Side-chain substitutions in a minibinder for an E. coli HAD hydrolase-like protein

The target is a HAD hydrolase-like protein from Escherichia coli, possibly a single domain of it.

Target sequence: MIFNAKGFLFDMDGTLVDSTAVVESVWRDFCAEYGLDTQAVIAYAHGRQTIDTLTHFIGAGEKTNKIAASLEEVEINTTEGVTEVKGAAALLSKLPPDSWALVTSAGRMLAENRMKAANLPLPIVMVCAEDVMTGKPSPEGYIKAALALGLEPGMRRQ

Starting design, a 70-residue minibinder: MIKEDAKKLLELILAAIEFAQEQNKNAIVYVDGGKYALEFDPDTSKEEIEERLEKVFKKYNDDVLIRIID

Folding the sequences together gives this model.
Amino acid sequence: MIFNAKGFLFDMDGTLVDSTAVVESVWRDFCAEYGLDTQAVIAYAHGRQTIDTLTHFIGAGEKTNKIAASLEEVEINTTEGVTEVKGAAALLSKLPPDSWALVTSAGRMLAENRMKAANLPLPIVMVCAEDVMTGKPSPEGYIKAALALGLEPGMRRQ
Amino acid sequence: MIKEDAKKLLELILAAIEFAQEQNKNAIVYVDGGKYALEFDPDTSKEEIEERLEKVFKKYNDDVLIRIID
């Protein structure tokens, strides 16, 4: 009996990369400027795209889009303190590059910068914020990653 | 049929699940092209993980996908 290992799907932040300090710093600065509860915003932001978090707290619009782009630019340029989650490099070293994918709420440039800062390899398949119409918790990103790894999507529980 | 390939796949899946458990996270193993899923929490023993995976792999030998989730 032959089993085909077709794919491993990983989130980036909090799974492979520890970016806690940078992410908290960025949101703390934003919350101070906008008079928002820092812990409430950080808790909501976990795993979500920046634009979705901002829309939730300050509403949709062109101003919100510009703020989201500005925050992501800060994050792209801030790699100090970004580290590997213990064991990530060892695990990924066992996997062929075409056998795993990143599924992340980060934009592509940010994702690449964080993986490099953590000294982690890049997979062939990356599904980033730019690649989906609807961010997490929508399954869209995971479905796209599975398809790109050569798997047909289907879901049921055992 | 190559049993060594199946055993190596199981070892890789176990390594990914154990990695998730060290981070206090769940892991989901999708089999048969995503038609079936097994979820393992951080408290699931290695023996239970191996037992459940072996049962599924006896029944389903199509594409396998592993996901680590919060």

The site centres on the target's strand from A5 to F10, with neighbouring loops and the helix carrying L91 and K94. The binder's third strand pairs with that strand, and its first helix lies alongside. All structures and effects on binding here come from prediction, not laboratory measurement. Each variant is compared with the template, the best design so far, and every substitution is in the binder.

(1) I66->H. The isoleucine touches target F8, and its backbone hydrogen-bonds to target G7 and L9. Predicted binding is weaker. Histidine keeps these contacts, but the binder shifts and several of its residues leave target F3. A polar ring probably suits this hydrophobic spot poorly.

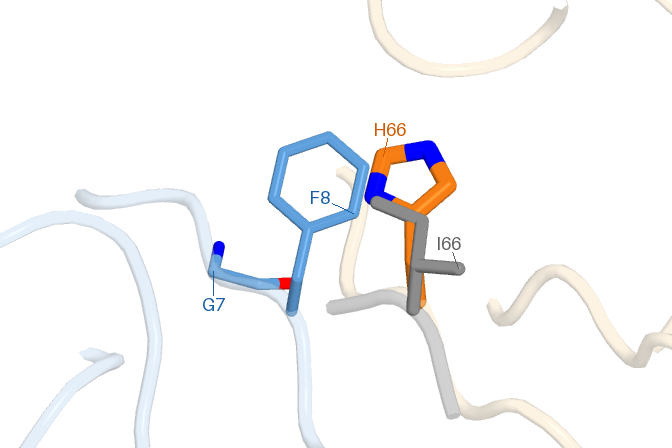
I66->H near target G7 and F8, with the old side chain gray, the new one orange and target residues blue. Throughout, dashed lines are the polar contacts of just the one model drawn; a bond that most other predictions lack is treated as absent in the text.

(2) A16->L. This helix alanine rests against target F8 and L91. The substitution is expected to hurt. Leucine also reaches target F10, but binder K25 loses its hydrogen bond to target G14. The larger side chain may crowd a close fit.

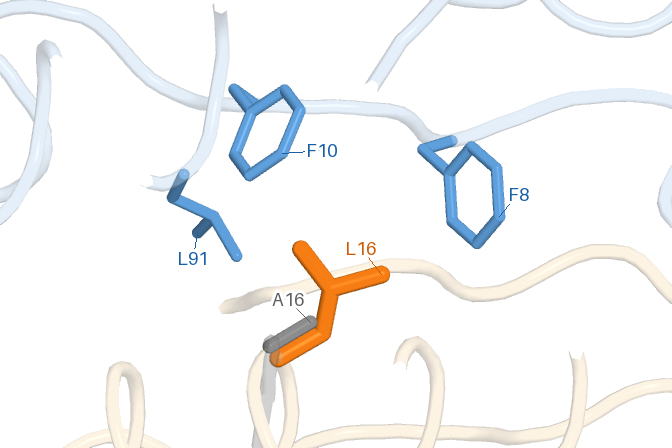
A16->L with target F8, F10 and L91.

(3) A15->R + E39->S. A15 only grazes target L91 and K94, and E39 has no lasting target contact. The pair weakens predicted binding. S39 also stays clear, while R15 brings a positive charge close to target K94. Repulsion is a plausible cause, though neither substitution is tried alone.

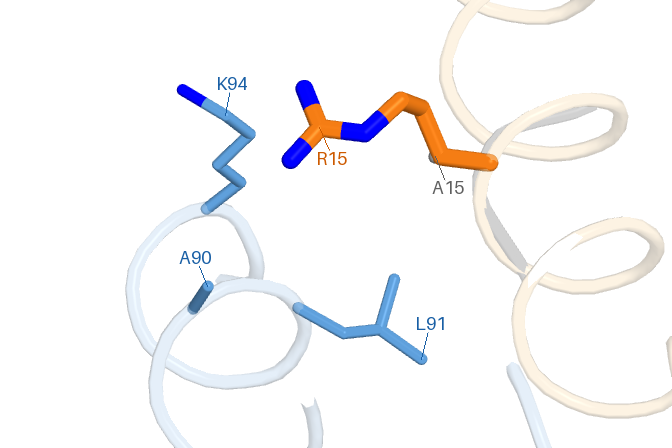
A15->R with target A90, L91 and K94.

(4) L12->I + N61->L. L12 leans on target K94, and N61 on target M1 and F3. Binding is predicted to be weaker. I12 meets target F8 instead, L61 keeps only F3, and binder R67 leaves target L9. These rearrangements do not single out either substitution.

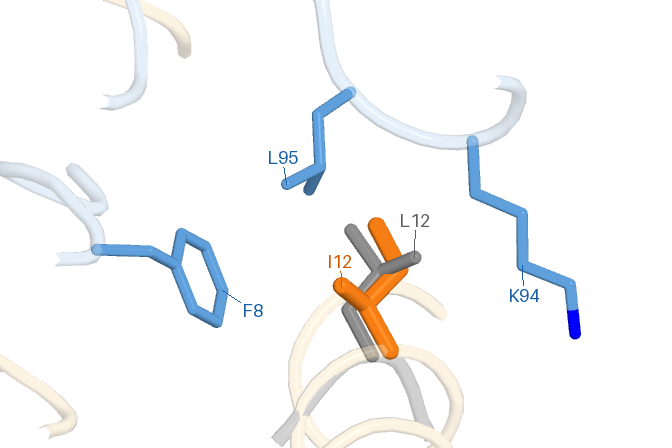
L12->I with target F8, K94 and L95.

(5) L9->Y + L65->D. Binder L9 touches target F3 and A5, while L65 lies against target G7, L9 and L151. Together they are expected to hurt. The tyrosine adds target F8, but the aspartate hardly engages, and the shifted binder loses the backbone bond from its V64 to target G7. A charge may fit badly on this nonpolar patch.

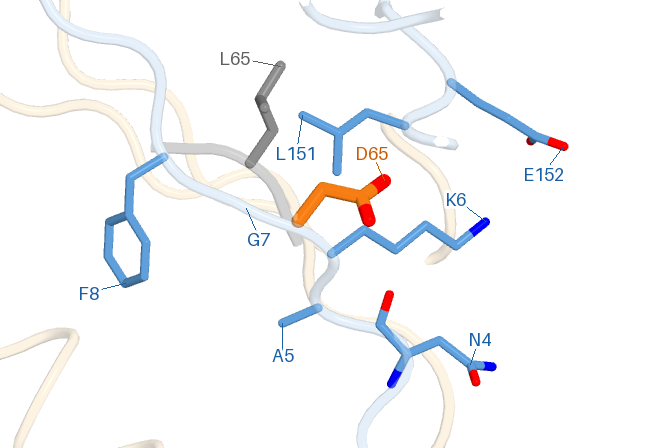
L65->D with target residues including G7, F8, L151 and E152.

(6) N61->M + L65->S. N61 contacts target M1 and F3, and L65 covers target G7, L9 and L151. Predicted binding comes out weaker. Neither new residue holds a steady contact, the binder moves, and its V64 and F8-facing I66 lose their backbone bonds to target G7. With variant 5, this suggests that leucine steadies the strand pairing, though position 65 never changes alone.

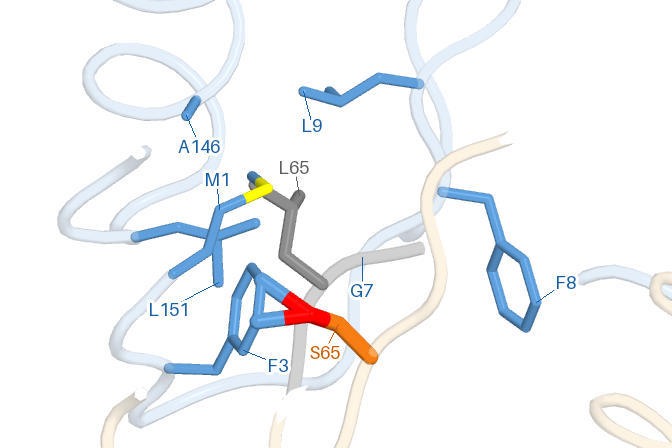
L65->S with target residues including G7, L9, A146 and L151.

(7) D62->S. This loop aspartate just brushes target N4. Predicted binding is essentially unchanged, and the template stays. Serine is equally peripheral, so the charge seems to matter little, although binder N61 slips off target F3.

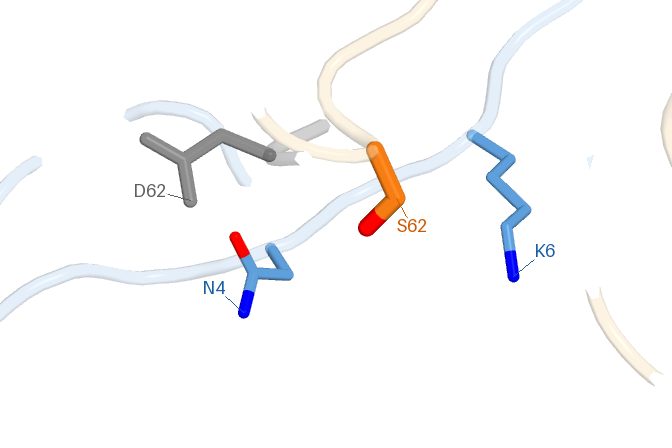
D62->S with target N4 and K6.

(8) A37->E. The alanine, on the second strand, makes no regular contact with the target. The substitution is expected to make little difference and is not kept. Glutamate finds no partner either, which probably explains the tolerance. Binder R67 loses contact with target L9.

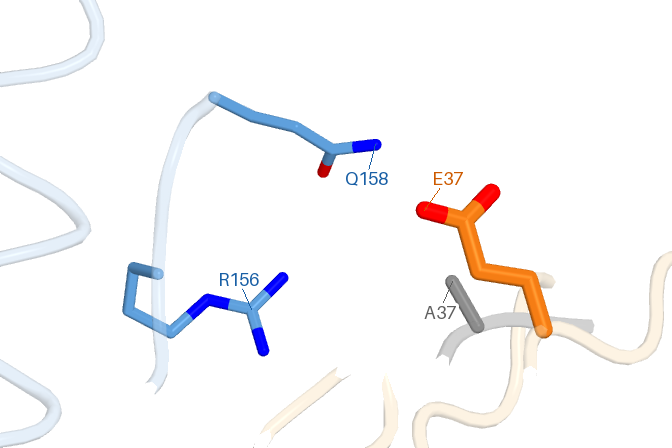
A37->E with target R156 and Q158.

(9) A6->I + L9->M. Binder A6 touches target F3, and binder L9 touches target F3 and A5. Predicted binding stays about level, so the starting design remains the template. I6 has no steady contact, and M9 turns to target K6. This end of the helix appears to accept some repacking.

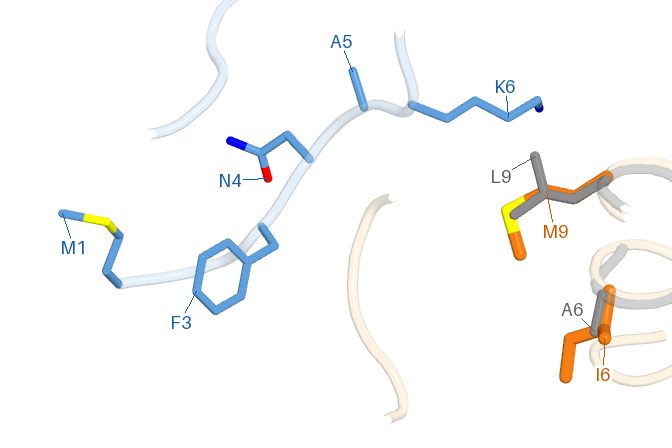
A6->I + L9->M with target M1, F3, N4, A5 and K6.

(10) Q23->N + D62->S. Q23 rests on target V85, and D62 skims target N4. Predicted binding is stronger, and this variant becomes the template. N23 keeps V85 and adds a hydrogen bond to the backbone of target K86, while S62 remains marginal. Binder L12 gains target F8, though binder F19 and K25 lose target T15. Since D62->S alone was neutral, the shorter amide at 23 probably accounts for the gain.

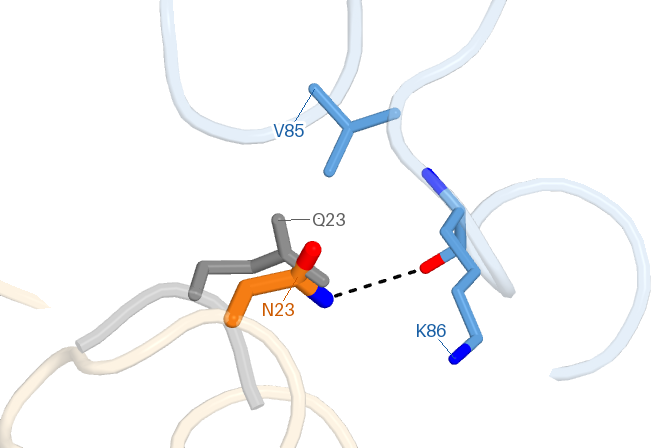
Q23->N with target V85 and K86.

(11) I68->Q. The isoleucine sits against target F10 and T15. Glutamine is expected to hurt. It makes only glancing contact there, and the binder shifts, its N-terminus picking up target D98 and S99. The polar amide likely cannot replace the hydrophobic packing.

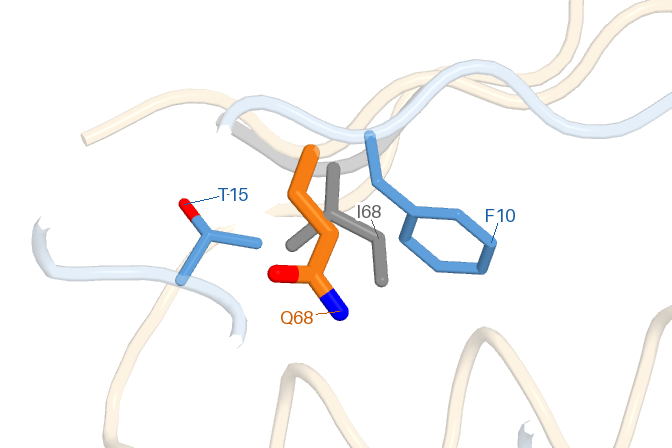
I68->Q with target F10 and T15.

(12) L9->Q + F19->I. In this template binder L9 touches target K6, and F19 spans target L16, V85, G87, A88 and L91. Predicted binding is much weaker. Q9 hydrogen-bonds to target N4 and A5, but I19 reaches only target T15 and L91. The binder moves, and its N23 loses the bond to target K86. New polar contacts, including a salt bridge from binder K25 to target D11, apparently fail to compensate.

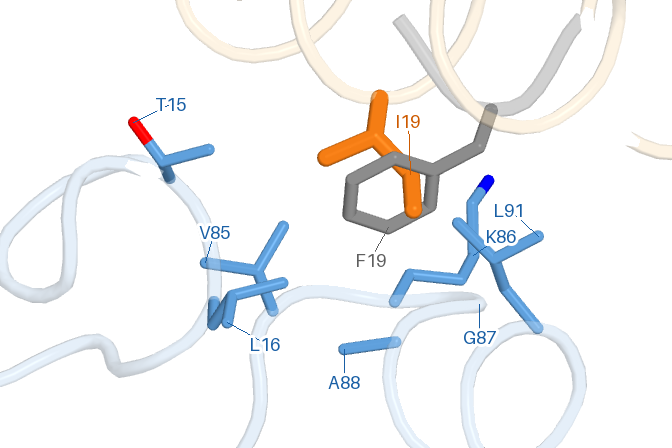
F19->I with target T15, L16, V85 to A88 and L91.

(13) A6->D + I66->H. A6 contacts target F3, and I66 touches target F8 while pairing with target G7 and L9. The combination is expected to hurt. D6 forms a salt bridge with target K6 and H66 retains the old contacts, yet the binder shifts. As in variant 1, histidine may be the liability.

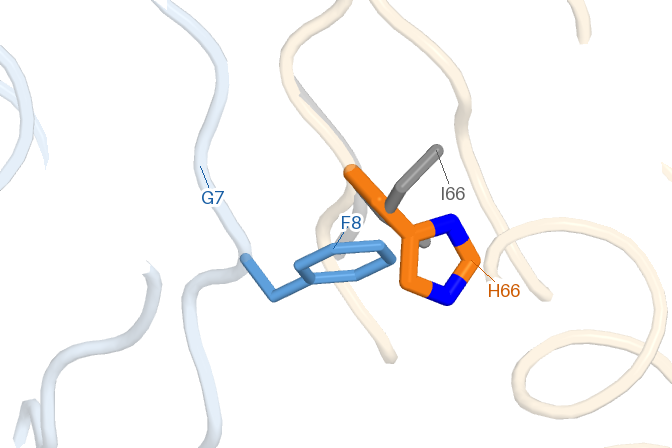
I66->H with target G7 and F8.

(14) G33->V + I66->H. G33 lies in a loop at the fringe of target E152, P153 and G154, and I66 pairs with the target strand beside F8. Predicted binding is far weaker. The complex cannot be modelled reliably, so there are no contacts to interpret. The drop exceeds those of the other histidine variants, hinting that valine adds a cost, perhaps by straining the loop.

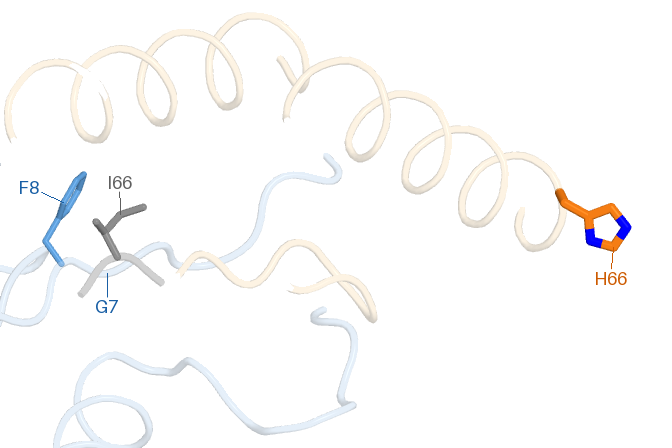
I66->H with target G7 and F8, the variant laid onto the template's pose.

(15) F19->I. The phenylalanine covers target L16, V85, G87, A88 and L91. On its own, the substitution weakens predicted binding. Isoleucine touches target T15, G87 and L91, and as the binder shifts, its L12 leaves target F8 and its A16 leaves target L91. The ring's breadth seems necessary to fill this surface. The larger drop in variant 12 suggests that L9->Q added harm there.

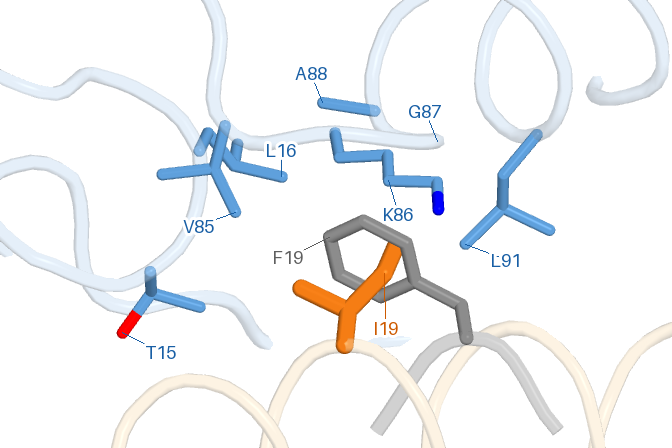
F19->I with target T15, L16, V85 to A88 and L91.

(16) K3->R + K25->E. K3 has no persistent target contact, whereas K25 hydrogen-bonds to the backbone of target G14. The pair is expected to hurt badly. R3 remains uninvolved, and E25 only grazes target G14 and T15. The charge reversal is the likelier cause, although it is not isolated: glutamate cannot donate that bond and may be repelled by nearby target D11 and D13.

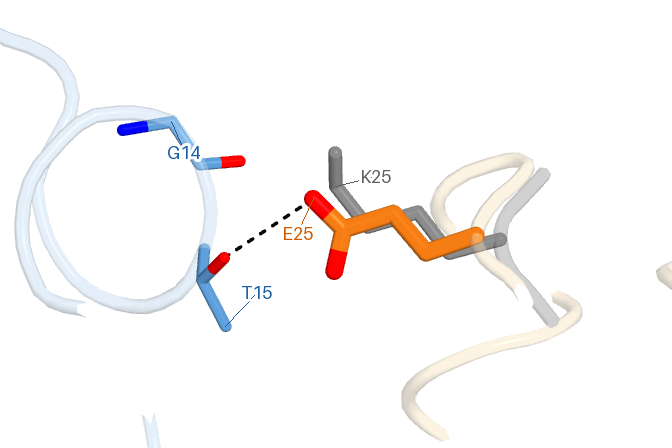
K25->E with target G14 and T15.

(17) A6->K. The alanine touches target F3. Predicted binding hardly moves, and the template is retained. Lysine also contacts F3, presumably through its hydrocarbon stem, leaving the charged tip exposed.

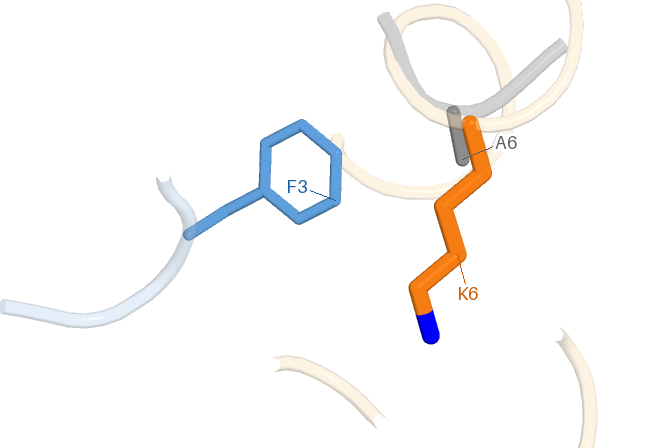
A6->K with target F3.

(18) I66->F. The isoleucine contacts target F8, with backbone bonds to target G7 and L9. Predicted binding is much stronger, and the variant becomes the template. Phenylalanine preserves all of this and also reaches target F10, while binder R67 gains a hydrogen bond to target Y142. A large nonpolar ring probably fills the space by the two target phenylalanines better than isoleucine or the smaller, polar histidine.

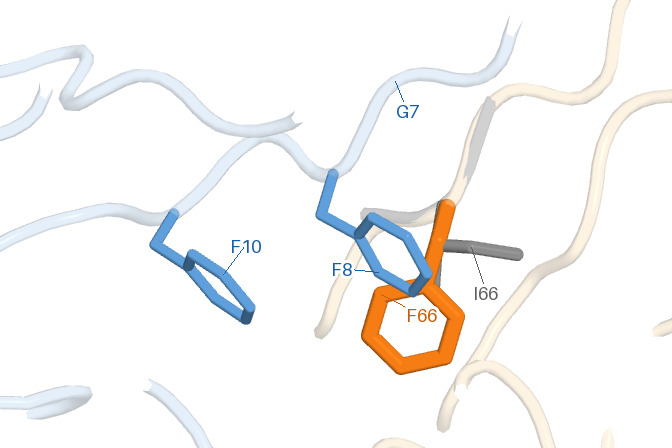
I66->F with target G7, F8 and F10.

The best design overall carries Q23->N + D62->S + I66->F. Its interface is modelled with confidence, and its predicted binding is far stronger than the starting design's.

Final design: MIKEDAKKLLELILAAIEFAQENNKNAIVYVDGGKYALEFDPDTSKEEIEERLEKVFKKYNSDVLFRIID

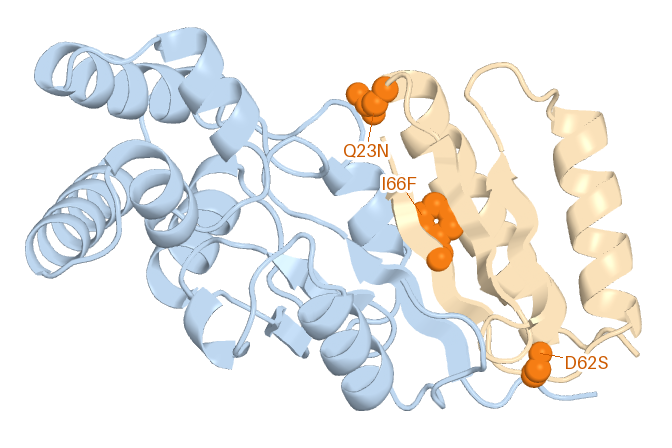
The final complex, with the target pale blue, the binder pale orange and the side chains that differ from the start as orange spheres.

The predictions favor a binder that pairs backbones with the target's A5 to L9 stretch and supports that pairing with hydrophobic side chains: phenylalanine at binder position 66 against target F8 and F10, isoleucine at 68 against target F10 and T15, and probably leucine at 65 against target L9 and L151. On the binder's helix, they favor a small residue at 16 and a broad aromatic ring at 19, over target V85 to L91. At the rim, binder N23 and K25 appear useful as hydrogen-bond partners for the target backbone at K86 and G14. Binder positions 6, 37 and 62 look more forgiving.

The predictions argue against polar residues at 66 and 68, added bulk at 16 and a smaller side chain at 19. Less certainly, because the evidence comes from paired substitutions, they also disfavor a polar residue at 65, valine at 33, a negative charge at 25 and a positive charge at 15, beside target K94.